# Designing a minibinder against a YokE-like PH domain protein

The target was a YokE-like PH domain-containing protein from Furfurilactobacillus rossiae, and the binder was a helical miniprotein of 89 residues.

Target sequence: MNKMASSIQEIVNFKVAHGYSNKPNNFVQVMSLHDYHNLWITWLAILGTKNNIICFEDQGLVLIPSTFSGKIIGEPKLIPINQILGVEFKRRISTTLIHFSGENTGIDFVASNFTAVIPWQKSNLLHLGGNK

Starting binder: SDDEGLSPEEREELRRWRLSVLANKLRLVRNAPDDEDSRIEAFVLMLEAVEVMKQQDPAMAKRLKALADAGDVPGFLEALSRWLAAASQ

Predicted starting complex, target first:
Amino acid sequence: MNKMASSIQEIVNFKVAHGYSNKPNNFVQVMSLHDYHNLWITWLAILGTKNNIICFEDQGLVLIPSTFSGKIIGEPKLIPINQILGVEFKRRISTTLIHFSGENTGIDFVASNFTAVIPWQKSNLLHLGGNK
Amino acid sequence: SDDEGLSPEEREELRRWRLSVLANKLRLVRNAPDDEDSRIEAFVLMLEAVEVMKQQDPAMAKRLKALADAGDVPGFLEALSRWLAAASQ
């Protein structure tokens, strides 16, 4: 129960306990990259990357600190909906780039389109990409 | 977790599925053009491969992490490729 990704039910229970929805499919595991245009493939660059389960909630974007394999490891943070001006999905062969834009800023995430370690990732990402 | 409540046959099926995902991603990465998007794809594959290998072959996981730390992407992908080929026998 504690080796890989948190289950859908564990994530739903966590979200509800923090005042968010019981939706089972509004979240994906992502990495935030410091500068995805100049990505250097080294372990040291990887260690500077933050992993989150991000949840698309009525209140805004909820970021749950996670491992790369999708296990919850910390308390959620909320980016309120009124600070989000847009979201763009750019699907590649095995990853999707997700860009959130705000008034004077943006946040870039990378999500795996399919993964050996996170059973719910593929289905949830497809669901979210269709709900633009 | 992945192993809890699974029969030996179900655990082996999950193992084979995980390895097939890595093999598919490796093929995609090796056949992709050399551009920024392909480097991102390779980066994600390398992270995923290390996570899977921690459970399948901890010594290989350590070797793969060392290759990633050294920035040796071709060496990483070759080592992963050989391991996957051997595992499919």

The site on the target combined helical residues such as W43 and I46, strand residues such as M31, T95 and S112, and loops carrying F68, R92 to S94, and F114 to V117. The binder's first helix lay against the last of these loops, while its second helix crossed the site.

All structures and changes in binding described here came from a computational model, and none was measured. Each step applied one or more swaps to the current lead, the best design up to that point.

## Step 1: V44I

In comparison to the starting design, the binder carrying V44I showed essentially no change in predicted affinity. Valine had packed against the target's T95, whereas the longer isoleucine reached M31 and F68. Meanwhile, binder E36 lost target H37 and binder E51 lost target F68, so gains and losses may have cancelled. The swap was not kept.

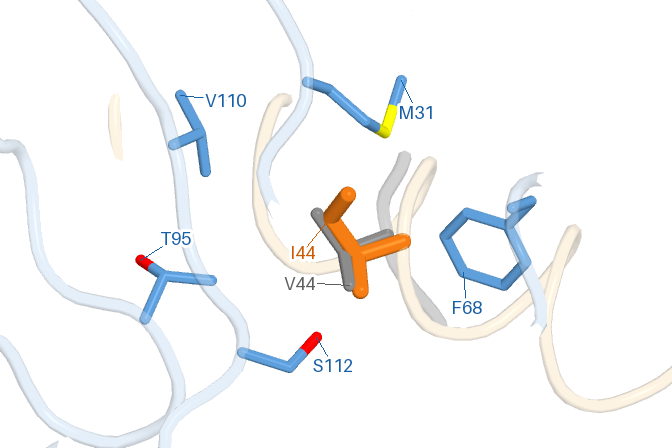
V44I, with the old side chain in gray, the new one in orange and target M31, F68, T95, V110 and S112 in blue. Dashes in these pictures mark polar contacts in a single prediction; some don't hold up in repeat predictions, and the text doesn't count them.

## Step 2: E36F/E48V/A68H

In the model, E36F/E48V/A68H appeared to compromise binding, and it was dropped. Binder E36 had hydrogen-bonded to target H37, and binder E48 to target T115 and the A116 backbone. Neither phenylalanine nor valine has a side chain able to make such bonds. Binder A68 had only grazed target W43. No reliable pose emerged, and blame could not be apportioned.

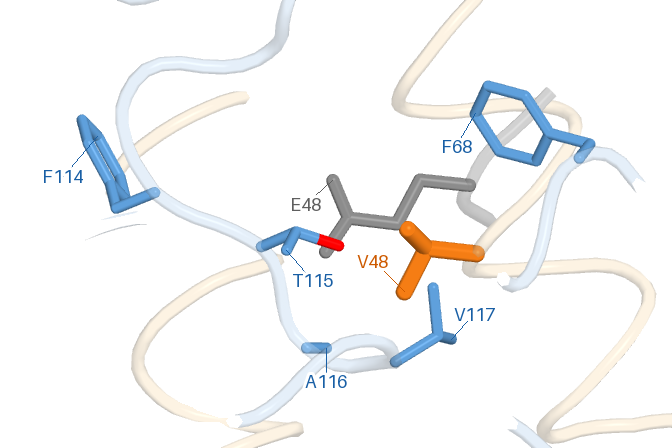
E48V, overlaid on the earlier pose, near target F68 and F114 to V117.

## Step 3: R18V/E36Y/A42F/D69F

After R18V/E36Y/A42F/D69F, the binder was predicted to hold the target more loosely, and the current lead stayed. Valine could not reproduce the side-chain hydrogen bonding of binder R18, which had engaged the target's A116 backbone. Aromatic rings replaced E36 beside target H37, D69 beside target W43, and A42, which had no steady partner. With the pose uncertain, any of these could have been responsible.

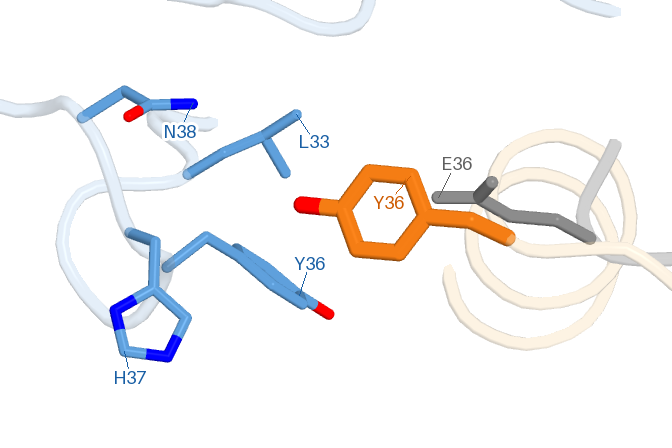
E36Y near target L33, Y36, H37 and N38.

## Step 4: D2E/D3H/E41T/L47I

The D2E/D3H/E41T/L47I variant was expected to bind more tightly, and it became the current lead. Binder positions 2 and 3 made no steady contact before or after. E41 had hydrogen-bonded to target S94 and T95, while the shorter threonine packed on S94. Isoleucine at 47 kept target F68 but gave up M31 and W43.

The pose also shifted. Binder E36 traded its hydrogen bond to target H37 for a salt bridge with R92, and binder D37 gained a hydrogen bond to the target's S94 backbone. This reseating may explain the gain, although no swap could be credited alone.

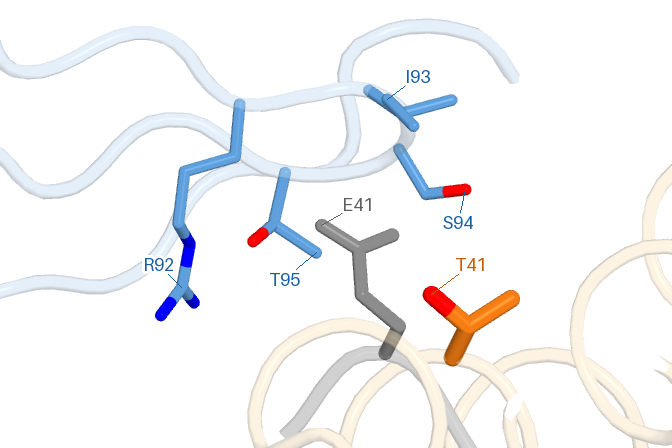
E41T beside target R92, I93, S94 and T95.

## Step 5: E2H/V29L/M46Y/I47A

Following E2H/V29L/M46Y/I47A, predicted binding was greatly reduced, and the variant was discarded. Of these binder residues, only I47 had a steady target partner, F68. Alanine offers that ring little hydrophobic surface, but the larger residues at 29 and 46 might also have disturbed the binder's fold. The model found no dependable pose.

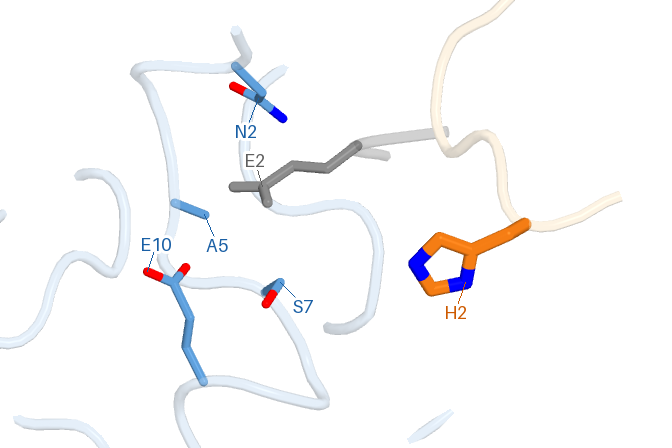
E2H, overlaid on the earlier pose, near target N2, A5, S7 and E10.

## Step 6: L22M/E48P/Q55A/V73I

Against the target, L22M/E48P/Q55A/V73I performed far worse in the model than the current lead, which was retained. Binder L22 and Q55 had merely brushed the target, and V73 had no steady contact. Proline at 48 was the likeliest cause, since it removed the carboxylate that bonded to target T115 and A116 and could distort the second helix. The complex could not be placed confidently.

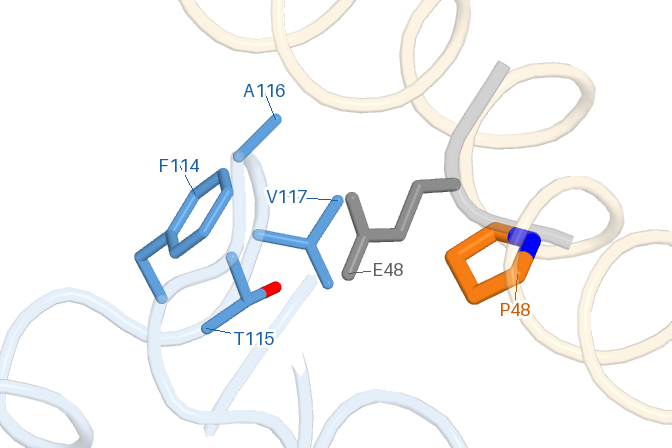
E48P, overlaid on the earlier pose, beside target F114 to V117.

## Step 7: E48Y

In comparison to the current lead, the binder carrying E48Y showed a large loss of predicted affinity, and it was rejected. This swap isolated position 48. Glutamate had accepted hydrogen bonds from target T115 and the A116 backbone while packing on V117. Tyrosine's bulky ring and single hydroxyl probably could not match that geometry, and no convincing pose remained.

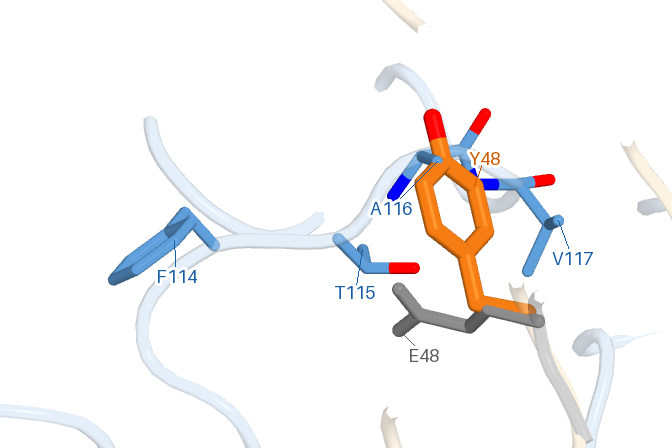
E48Y, overlaid on the earlier pose, beside target F114 to V117.

## Step 8: E2N/E36K/R39E/V52I

By calculation, E2N/E36K/R39E/V52I appeared to weaken binding, and it was set aside. E36K put a positive charge where the binder had formed a salt bridge with target R92. R39E reversed another charge, against target W40, while binder positions 2 and 52 had made little or no contact. Repulsion from R92 was plausible, but the pose was too uncertain to show it.

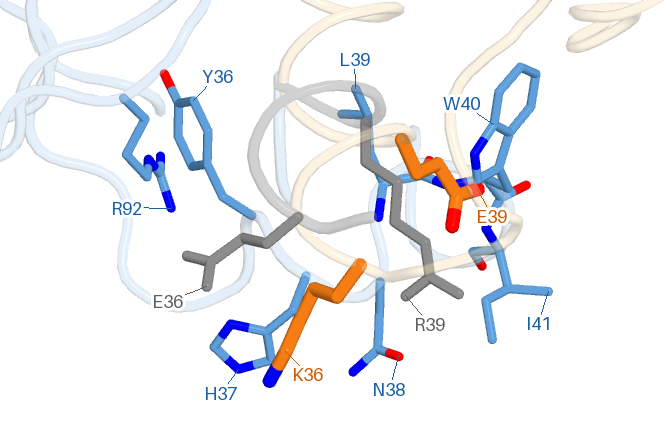
R39E and E36K, overlaid on the earlier pose, near target Y36 to I41 and R92.

## Step 9: E36T

After E36T, the modelled binder held the target more loosely, so glutamate stayed. Threonine, short and uncharged, lost the salt bridge to target R92 and found no steady replacement. Binder D37 also lost its bridge to R92, and both D37 and T41 stopped packing on target S94. E36 thus seemed to help seat its neighbors.

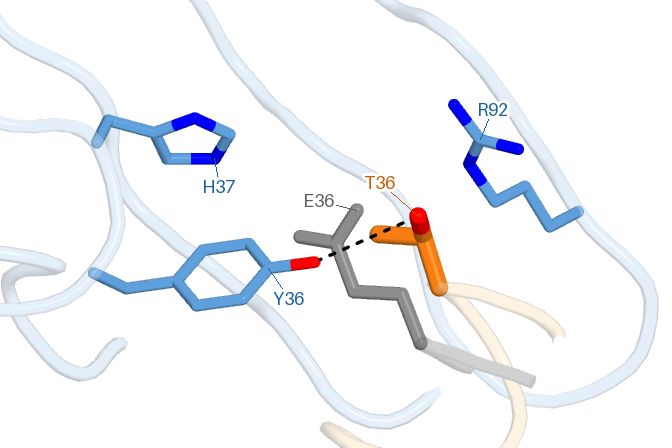
E36T near target Y36, H37 and R92.

## Step 10: S1D/V44S

The S1D/V44S variant was predicted to bind far less tightly and went no further. Binder S1 had no steady contact, whereas V44 had packed on target M31. A small, polar serine would suit that nonpolar surface poorly, making it the more probable cause, although the pair was not separated and gave no trustworthy pose.

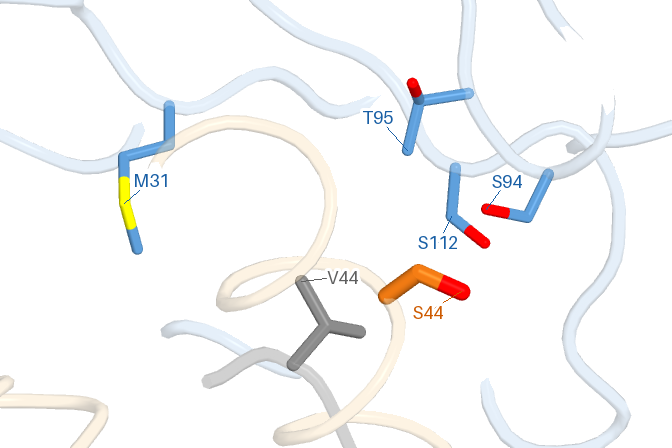
V44S near target M31, S94, T95 and S112.

## Step 11: V44I

Following V44I, predicted binding was enhanced, and this variant became the current lead. Where valine had touched target M31, isoleucine packed on F68 and S112, and binder K25 gained a hydrogen bond to S112. The same swap had been neutral in step 1, which suggests that the extra carbon paid off only in the background established in step 4.

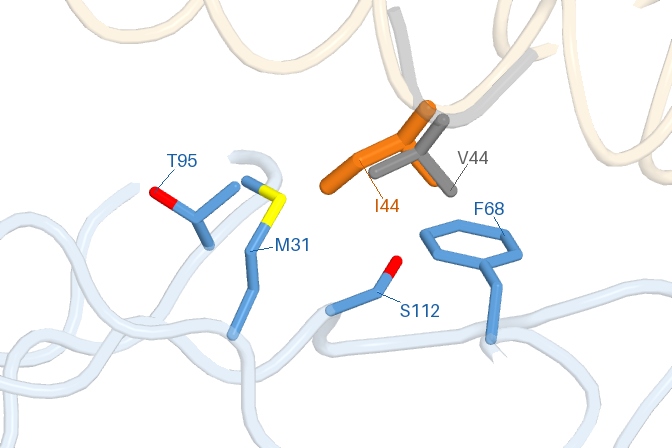
V44I among target M31, F68, T95 and S112.

## Step 12: R18V

Against the target, the R18V variant performed worse in the model, and arginine was retained. Valine still packed on target A116 but lost the hydrogen bond to its backbone. New packing elsewhere, including binder L28 on target S94 and binder I40 on target Y36, apparently did not compensate.

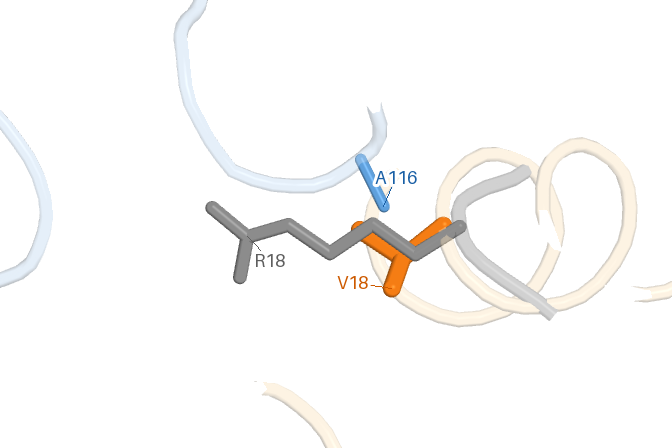
R18V beside target A116, with the old binder overlaid on the new pose.

## Step 13: N24D/I47L

In comparison to the current lead, the binder carrying N24D/I47L showed a gain in predicted affinity, and it took over. Position 24 only skimmed target F114 in either form, and the restored leucine packed on target F68, as isoleucine had. Binder R18, I40 and E51 gained packing on target M4, Y36 and F68, respectively. However, binder I44 and E48 lost F68, and T41 lost a hydrogen bond to target S94. These exchanges did not clearly explain the gain.

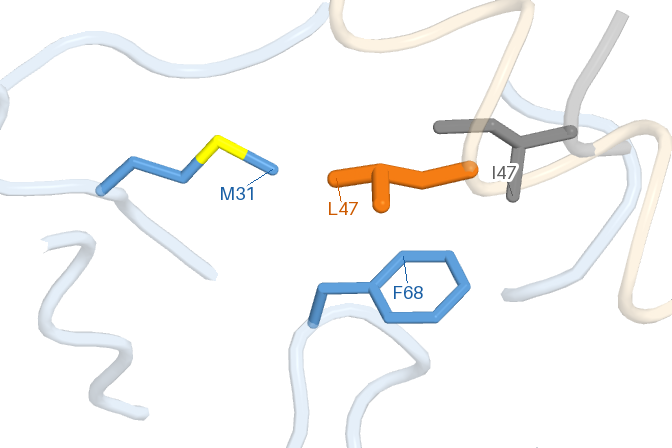
I47L beside target M31 and F68.

## Step 14: R18F/V21F

In the prediction, R18F/V21F appeared to compromise binding severely, and it was abandoned. Phenylalanine at 18 could not hydrogen-bond to the target's A116 backbone. Binder V21 had already fitted against target F114, T115 and A116, so a ring there may have crowded the loop. No well-defined pose was obtained.

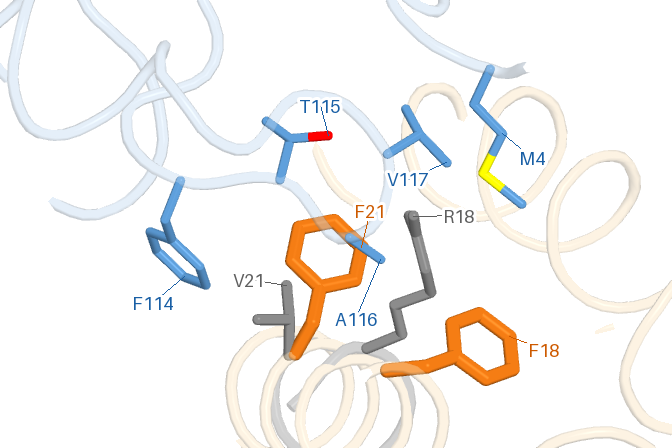
V21F and R18F, overlaid on the earlier pose, near target M4 and F114 to V117.

## Step 15: P33G/E48D/D69S

After P33G/E48D/D69S, the binder was expected to hold the target far more loosely, and the current lead stood. Binder P33 and D69 had only lightly touched target W40 and W43. Aspartate kept the charge at 48 but, being a carbon shorter, may have fallen short of target T115 and A116. Glycine could also have loosened the binder's loop, and the uncertain pose left the question open.

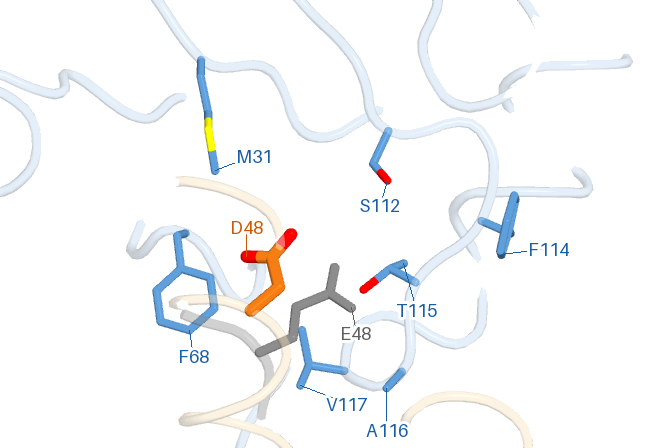
E48D, overlaid on the earlier pose, near target M31, F68, S112 and F114 to V117.

## Step 16: L22A/D37E/I44A

The L22A/D37E/I44A variant was computed to bind much less tightly and was not pursued. Binder D37 had formed a salt bridge with target R92 and hydrogen bonds to the backbone of I93, S94 and T95, a close fit that a longer side chain could spoil. The alanines also trimmed binder groups that had packed on target A116, M31 and S112. Without a reliable pose, these effects could not be separated.

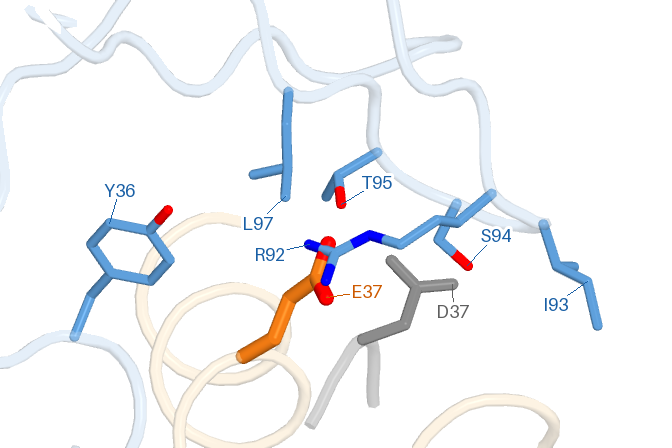
D37E, overlaid on the earlier pose, near target Y36, R92 to T95 and L97.

## Step 17: F43G/A68R/A85E

Following F43G/A68R/A85E, computed binding was enhanced, and the variant became the current lead. Binder F43 had packed on target M31, L39 and I46, whereas glycine scarcely touched the target. Yet binder R39 and I40 now reached target T42 and I46, the new R68 packed on target L47, and binder T41 regained its hydrogen bond to target S94. Position 85 stayed out of contact. Removing the ring may have let the target's helix settle closer, but the swaps were not tested singly.

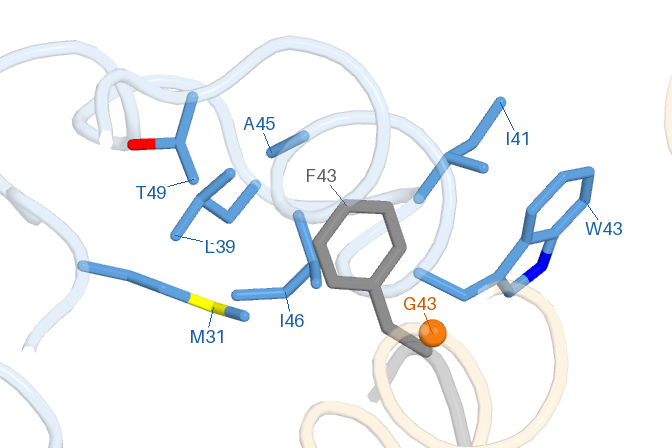
F43G near target M31, L39, W43 and I46.

## Step 18: K25P

Against the target, the K25P variant performed far worse in the model, and lysine was kept. Proline still packed on target F114 but lost the hydrogen bonds to S112 and the F114 backbone. Farther away, binder I40 lost target I46, and binder T41 lost its bond to target S94. Distortion of the first helix may have added to the damage.

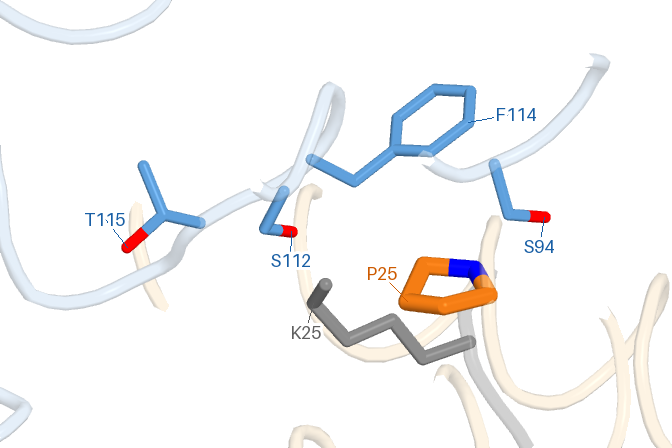
K25P near target S94, S112, F114 and T115.

## The final design

The best design came from step 17. It carried D2E/D3H/N24D/E41T/F43G/V44I/A68R/A85E relative to the start, had a confidently modelled interface, and was predicted to bind far better.

Final binder: SEHEGLSPEEREELRRWRLSVLADKLRLVRNAPDDEDSRITAGILMLEAVEVMKQQDPAMAKRLKALRDAGDVPGFLEALSRWLEAASQ

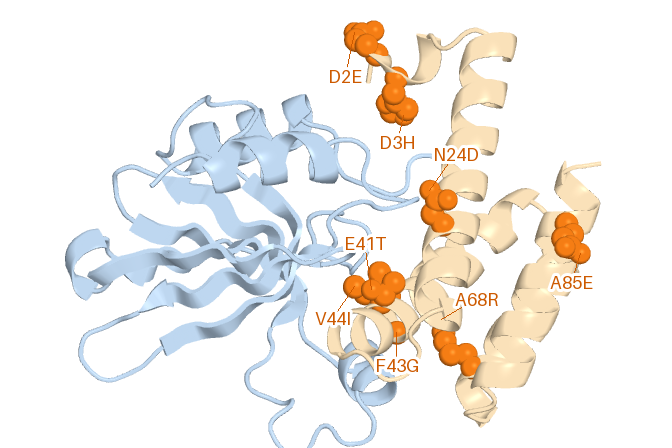
The final complex, with the target in pale blue, the binder in pale orange and side chains that differ from the start as orange spheres.

## What this target wants

The predictions favored polar anchors on two target loops. At target S112 and F114 to V117, these were binder R18, K25 and E48, long side chains able to hydrogen-bond to the backbone, with the compact V21 packed alongside. At target R92 to T95, they were the acidic E36 and D37, with the small T41 beside S94.

Between the anchors, the models favored branched hydrophobic residues: binder I40 against target I46 and V110, I44 against M31 and S112, and leucine or isoleucine at 47 against F68. Glycine at binder 43 and arginine at 68 were favored only as part of a group.

The clearest changes to avoid, each tested alone, were an aromatic ring at binder 48, proline at 25, and short uncharged side chains at 18 or 36. Combined swaps also cautioned against bulk at 21, shrinking 44 or 47, and changing the length of the acids at 37 and 48 even when their charge was preserved.